# Redesigning a minibinder against a lactococcin 972 family bacteriocin

The target is a lactococcin 972 family bacteriocin from an unclassified Curtobacterium.

Target sequence: MLGQGSEAGGIVIPDSGAGTSGERRSSVLQRSDGGGGSFWQWGVGSSDVWSNYFREKRCHGATAVGKKSRQVTGVPGGRYAYAITPKKFSGNQAYYHNC

Starting binder: DNVYYGNAGIFEKGKSIIIEYEYSKKTKKFDAEATFSYSLKKNEKRIYFKKNMTFSELFDFFSKNSNYSSKEMQKFFQLIFDFFRIFIKKIESQ

Here is the predicted structure of the unmutated complex.
Amino acid sequence: MLGQGSEAGGIVIPDSGAGTSGERRSSVLQRSDGGGGSFWQWGVGSSDVWSNYFREKRCHGATAVGKKSRQVTGVPGGRYAYAITPKKFSGNQAYYHNC
Amino acid sequence: DNVYYGNAGIFEKGKSIIIEYEYSKKTKKFDAEATFSYSLKKNEKRIYFKKNMTFSELFDFFSKNSNYSSKEMQKFFQLIFDFFRIFIKKIESQ
Repeated sequence: MLGQGSEAGGIVIPDSGAGTSGERRSSVLQRSDGGGGSFWQWGVGSSDVWSNYFREKRCHGATAVGKKSRQVTGVPGGRYAYAITPKKFSGNQAYYHNC
Repeated sequence: DNVYYGNAGIFEKGKSIIIEYEYSKKTKKFDAEATFSYSLKKNEKRIYFKKNMTFSELFDFFSKNSNYSSKEMQKFFQLIFDFFRIFIKKIESQ
């Protein structure tokens, strides 16, 4: 039952309000997604939080958590999983997973 | 507001390029931290901090520095910056 999301990762997104003048904070983004043919991007803008994830040859998905949670699953390899949702003031989250 | 915070990363064959950025639509400038991991050997990393860069400046800097990587790494670089170019274009059209 468990282990279906063994190759997953994500982040609780730091409050971007602290970087109002473009100051950078160190990132300790650790986990590899298991390598091979992947591209993950996430972000927070004026109104939205998003998580976009691509795998070349594996089924995959993405999750964005803001005011609401938006999860996209079962995306075939070779396509992007796009997840976007209205953001909250702080504590937004972005995740990816393989199937 | 006019500020965007995000991250973009490519992972393949034990190598990675991860760029954490903050972008201001108002000034059209990035602050960015880029981490390049070149091999399965755990001590082969380079980290760059660039502040107050336009997209062109940031792209030029990273493109010039890709010469220390394989042709494969240069290709990964292009994918990340193609994303940024599209991202900025969409934001600026708002």

All structures and binding effects below are computed predictions, not measurements.

## 1. F11L and K51L

With F11L and K51L, the binder is predicted to bind less avidly than the starting design, which remains the baseline. Binder Phe11, on strand 1, lies against target Ser32 and pairs backbones with target Ser38; binder Lys51 makes no lasting contact. The mutant cannot be placed reliably, so its contacts are unknown.

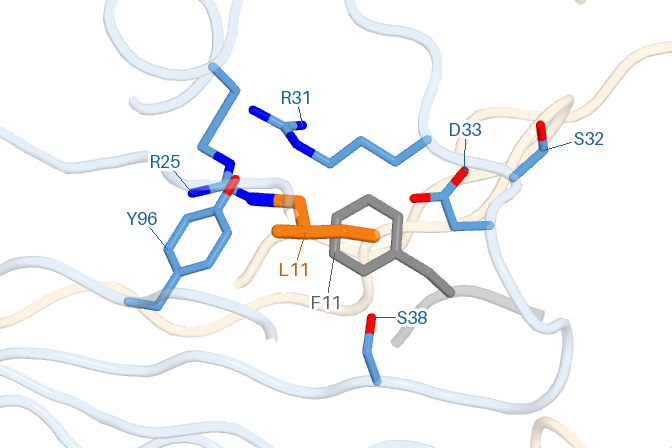
F11L with target Arg31, Ser32 and Ser38, showing the old side chain in gray, the new in orange and target residues in blue. The close-ups each come from a single predicted structure, whose polar contacts are dashed; only those that persist from model to model count as bonds in the text.

## 2. Y5H, A8V, I10Q and F87H

Together, Y5H, A8V, I10Q and F87H weaken predicted affinity. In the baseline, binder Tyr5 meets target Ile13 and Trp42, binder Ala8 and Ile10 meet target Phe39, and binder Phe87 meets target Trp50. The mutant's placement is uncertain, but polar histidine and glutamine may suit these hydrophobic partners poorly.

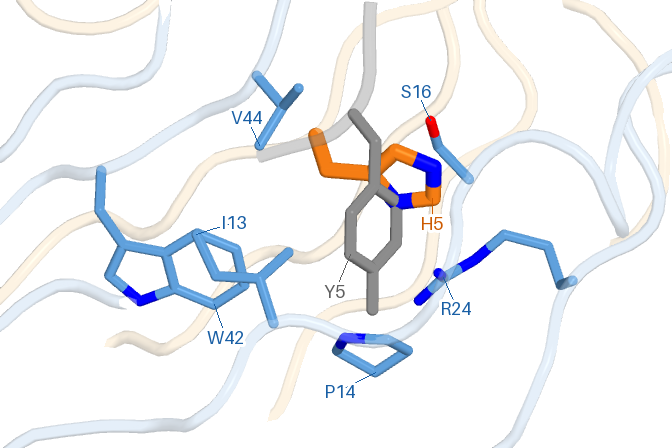
Y5H superimposed on the baseline pose, with target Ile13, Trp42 and Val44.

## 3. K51L

The computed affinity with K51L alone trails that of the baseline. Binder Lys51, on strand 4, has no persistent target partner and the mutant has no dependable pose, so contacts do not explain the loss. F11L therefore need not be responsible for the result of mutant 1.

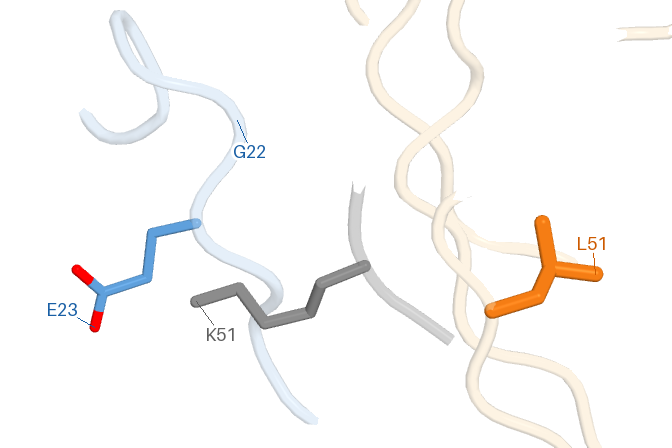
K51L superimposed on the baseline pose, with target Gly22 and Glu23.

## 4. N7Q and G9E

The binder with N7Q and G9E is predicted to outbind the baseline, and takes its place. Although the pose shifts, both strand 1 positions keep their backbone hydrogen bonds, to target Trp42 and Trp40 respectively. Glutamine and glutamate generally suit strands better than asparagine and glycine, so either replacement may steady the pairing.

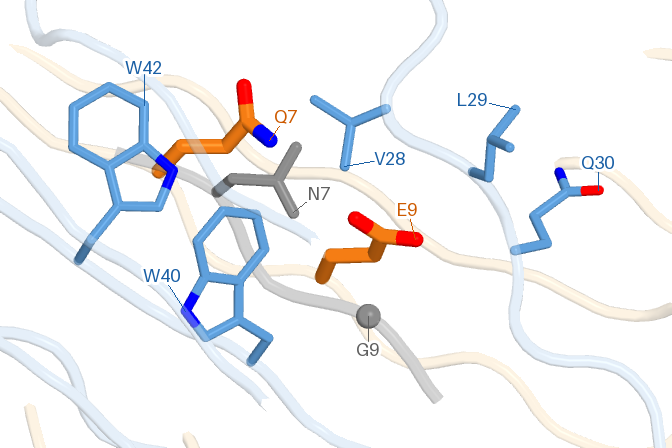
N7Q and G9E with target Trp40 and Trp42.

## 5. Y5I, G6F, I10G and Y21M

With Y5I, G6F, I10G and Y21M, the binder is expected to bind far less avidly. No clear binding mode emerges. Plausible costs include losing the Tyr5 ring against target Trp42, losing the Ile10 side chain against target Phe39, and adding bulk where binder Gly6 skims target Trp42 and Gly43.

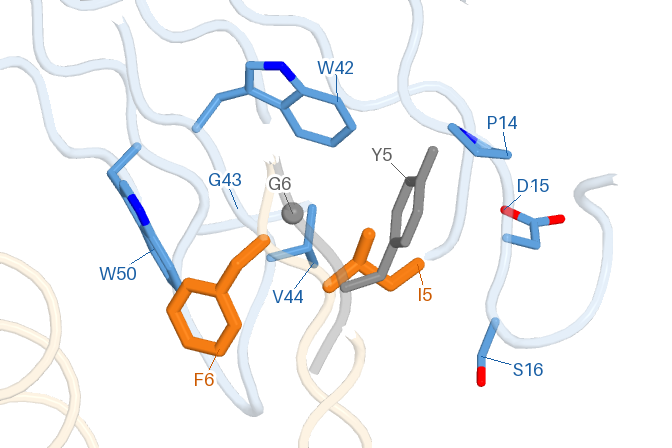
Y5I and G6F with target Trp42, Gly43 and Val44.

## 6. Q7T and K45Q

The pair Q7T and K45Q lowers modelled affinity. Binder Thr7 retains the backbone bond and packing with target Trp42, while Gln45 removes a positive loop charge near target Arg25. Neither change looks harmful, leaving the loss unexplained. Since threonine also suits strands, that preference alone is an insufficient guide.

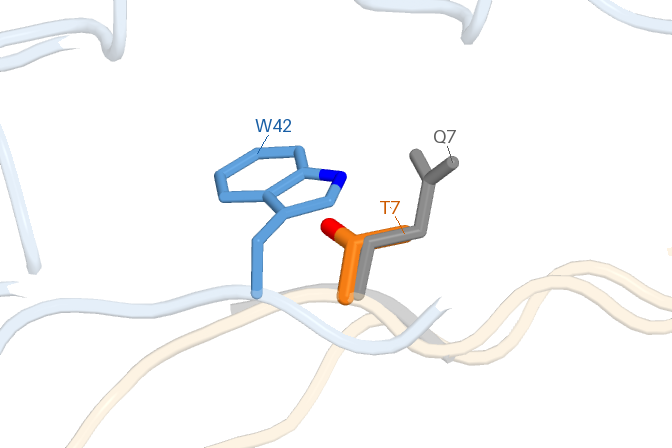
Q7T with target Trp42.

## 7. E9R, E33L, K45L and F83E

The predicted affinity conferred by E9R, E33L, K45L and F83E falls far below the baseline's. The mutant's contacts cannot be assigned. E9R reverses a charge on the pairing strand, and F83E turns a helix 2 ring resting on target Gln41 into an acid that could be costly to bury. Their effects cannot be separated from those of the new leucines.

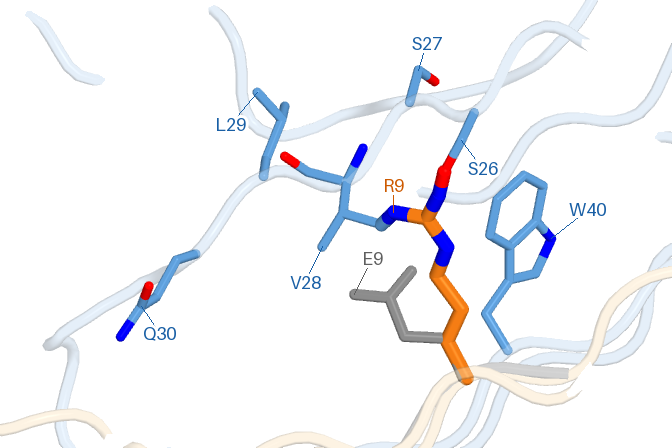
E9R with target Leu29 and Trp40.

## 8. Y5I, A8M, K75H and F76E

The binder with Y5I, A8M, K75H and F76E is predicted to underperform the baseline badly. Its pose is unresolved. Besides altering strand 1, the replacements remove binder Lys75, which forms a salt bridge with target Glu56, and the Phe76 ring, which touches target Gly37 and Phe54. An acid here might also repel target Glu56.

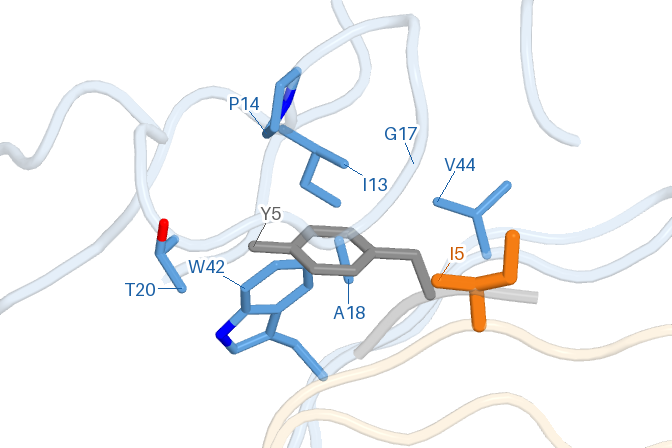
Y5I with target Ile13, Trp42 and Val44.

## 9. Q7K and F87L

With Q7K and F87L, the binder is expected to bind less avidly. Binder Lys7 still pairs with target Trp42, and Leu87 still reaches target Trp50, so no vanished contact accounts for the result. Leucine may cover the tryptophan less well than phenylalanine, but the added charge could equally matter.

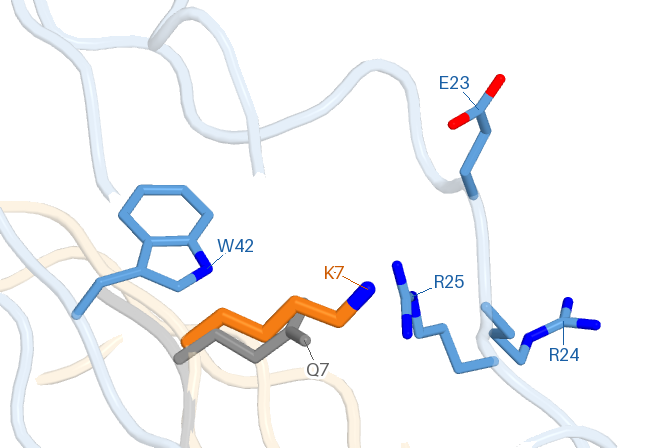
Q7K with target Arg24, Arg25 and Trp42.

## 10. E12L

E12L greatly improves predicted affinity, and this mutant becomes the baseline. Binder Glu12, on strand 1, sits against target Gly37 and near the like charge of target Glu56; Leu12 only grazes them. Relief of repulsion is thus a likelier cause than leucine packing. The gain comes despite loss of the salt bridge from binder Lys75 to target Glu56, a residue that binder Phe76 now contacts.

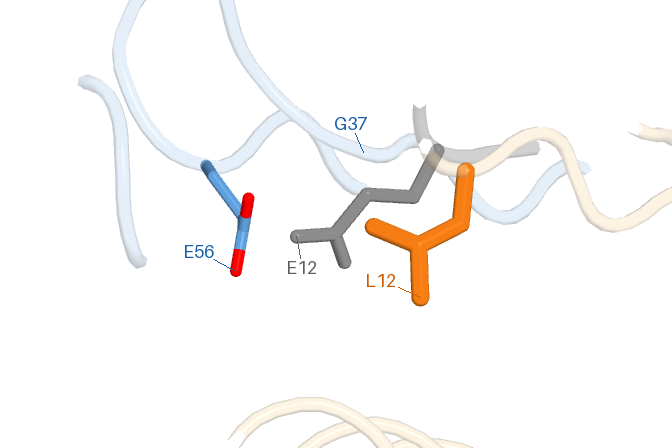
E12L with target Gly37 and Glu56.

## 11. V3I, T35I, Y38S and I80A

The computed affinity conferred by V3I, T35I, Y38S and I80A exceeds the baseline's, and all four are carried forward. On helix 2, the smaller Ala80 still touches target Phe39. Binder position 3 continues to brush target Val44, while positions 35 and 38 stay out of the interface. Alanine may let the helix settle more comfortably, but no single replacement can be credited.

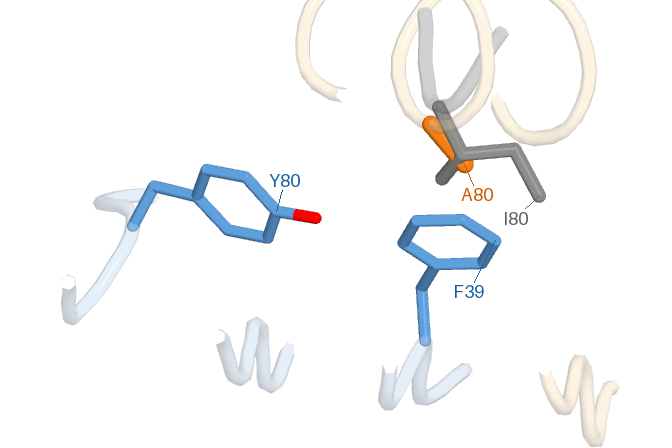
I80A with target Phe39 and Tyr80.

## 12. G6V and A80H

The binder with G6V and A80H is predicted to fall far short of the baseline. Yet binder Val6 gains contacts with target Gln41 and Trp50, and His80 reaches target Phe54 and hydrogen-bonds to target Tyr80. Meanwhile, binder Tyr21 loses its hydrogen bond to target Gln41. The added bulk may disturb the surrounding fit: more contacts need not make a better interface.

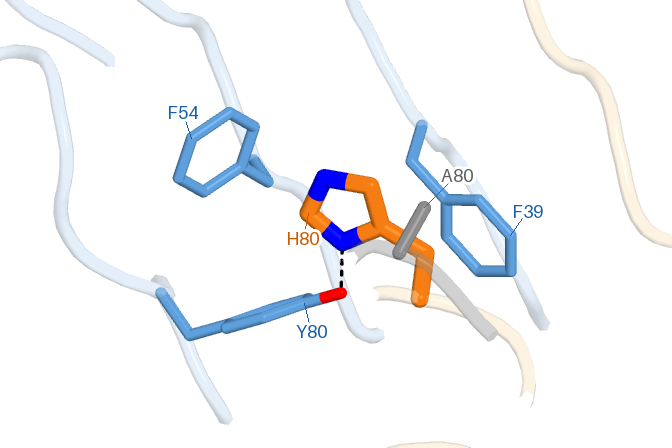
A80H with target Phe39, Phe54 and Tyr80.

## 13. A8H and A80S

With A8H and A80S, the binder is expected to bind much as before, and the baseline stands. Binder His8 keeps contact with target Gln41 but leaves target Phe39, which Ser80 still touches. Binder Phe76 and Leu79 now meet that ring too, perhaps compensating.

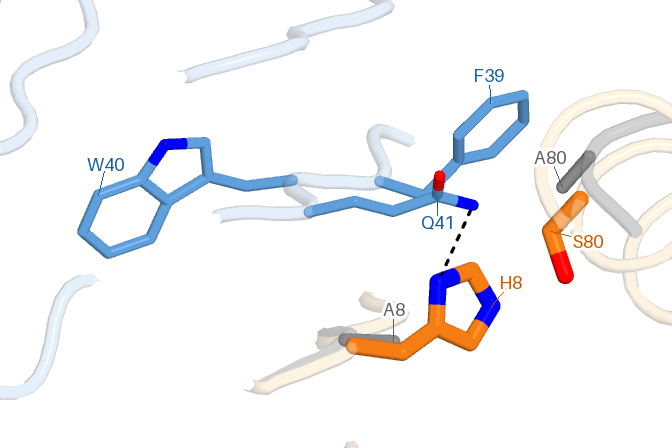
A8H and A80S with target Phe39 and Gln41.

## 14. E22L and S39N

E22L and S39N leave predicted affinity about as it is, and are not retained. On strand 2, the Glu22 salt bridge with target Arg24 gives way to leucine packing against target Thr20. Binder position 39 has no steady partner either way. The bridge appears dispensable, or else the new packing offsets its loss.

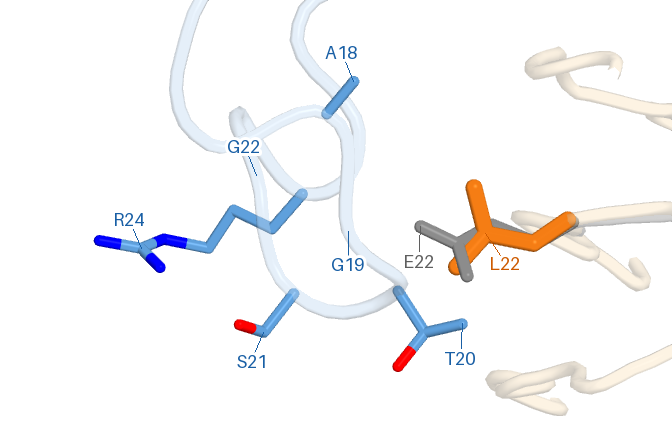
E22L with target Thr20 and Arg24.

## 15. E22M, D31A, I35V and F76V

The modelled affinity with E22M, D31A, I35V and F76V trails the baseline's. Binder Phe76 spans target Gly37, Ser38, Phe54 and Glu56, whereas the shorter Val76 holds none of them. This is the likeliest cause, though not an isolated one: binder positions 31 and 35 lie outside the interface, and mutant 14 tolerates losing the Glu22 salt bridge.

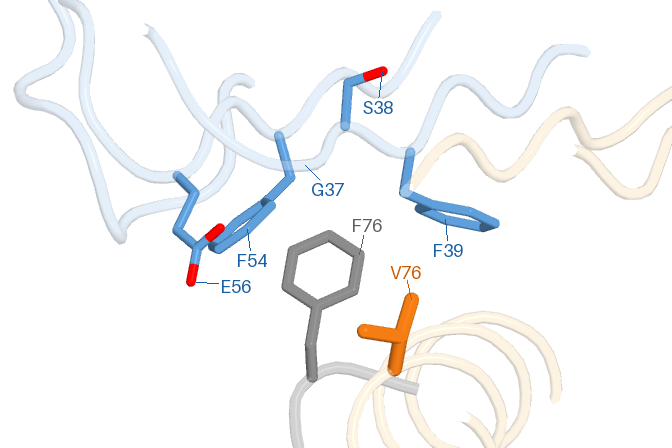
F76V with target Gly37, Ser38, Phe54 and Glu56.

## 16. E20S, S39R, A80E and F87H

The binder with E20S, S39R, A80E and F87H underperforms the baseline by a wide predicted margin. Binder Phe87 nestles among target Trp50, Asn52, Tyr82 and Ile84, of which His87 keeps only the tryptophan. Binder Glu80 also brings a charge against target Phe39, and Ser20 trades target Arg24 for Thr20. Lost packing and a poorly solvated acid may both contribute.

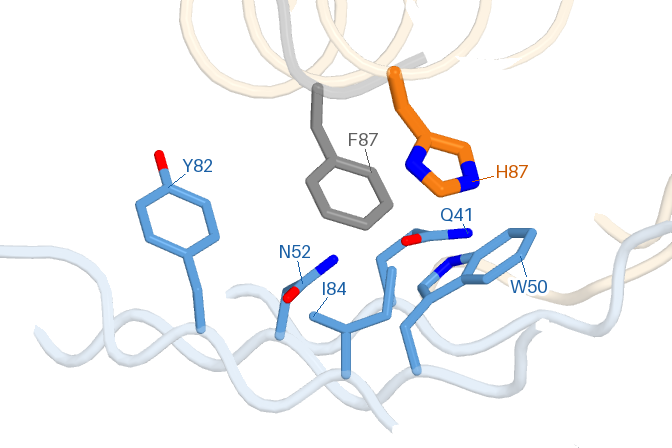
F87H with target Trp50, Asn52, Tyr82 and Ile84.

## 17. F11Q

With F11Q, the binder is predicted to bind about as avidly as the baseline, which is kept. Binder Gln11 gives up packing against target Arg31, hydrogen-bonds to the backbone of target Val28, and preserves backbone pairing with target Ser38. An aromatic ring seems unnecessary here.

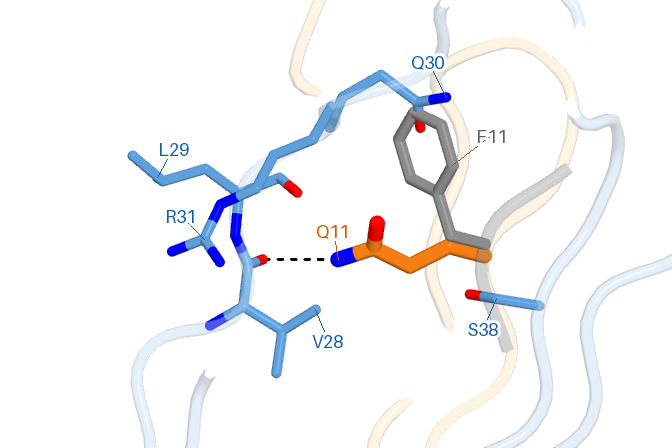
F11Q with target Val28, Arg31 and Ser38.

## 18. E9Q and F87W

E9Q and F87W leave computed affinity essentially unchanged, and neither is adopted. Binder Gln9 still pairs with target Trp40, suggesting that this position needs no negative charge. Binder Trp87 keeps the partners of Phe87 and adds target Gln41, consistent with a site suited to large aromatic rings.

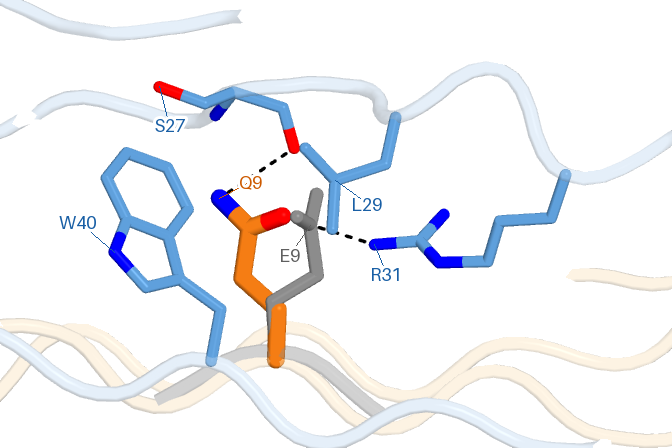
E9Q with target Ser27 and Trp40.

## The resulting design

Mutant 11 is the best design overall. It carries V3I, N7Q, G9E, E12L, T35I, Y38S and I80A, has a confidently modelled interface, and is predicted to bind far better than the starting binder.

Final sequence: DNIYYGQAEIFLKGKSIIIEYEYSKKTKKFDAEAIFSSSLKKNEKRIYFKKNMTFSELFDFFSKNSNYSSKEMQKFFQLAFDFFRIFIKKIESQ

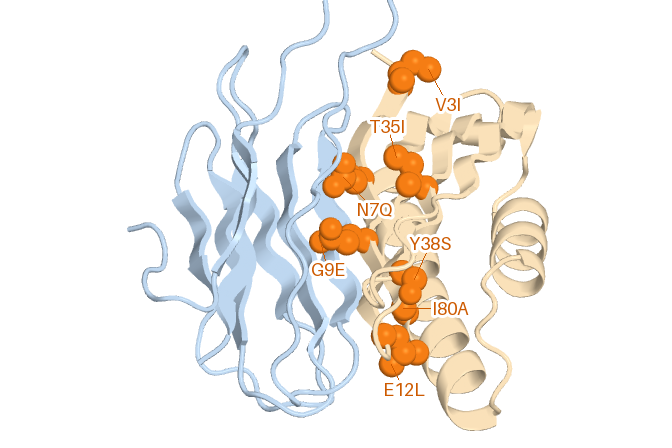
The final complex, with the target pale blue, the binder pale orange and side chains that differ from the start as orange spheres.

## What this target wants from a binder

The predictions favor a strand whose positions 5, 7, 9 and 11 pair backbones with target Val44, Trp42, Trp40 and Ser38. Binder Tyr5 and Ile10 add hydrophobic packing, glutamine serves at position 7, and positions 9 and 11 tolerate it too. From strand 2, binder Tyr21 hydrogen-bonds to target Gln41 and Trp42.

On helix 2, they favor large aromatic side chains: binder Phe76 and Phe83 around target Phe54, and phenylalanine or tryptophan at position 87 against target Trp50. Binder position 80, facing target Phe39, does best in designs with a small residue such as alanine or serine. These preferences rest mostly on combined replacements and remain tentative.

The clearest predicted lesson is to avoid an acid at binder position 12, near target Glu56. The predictions also disfavor K51L and, less certainly, bulk at binder position 6, histidine or glutamate at position 80, and smaller or charged substitutes for the helix's aromatic rings.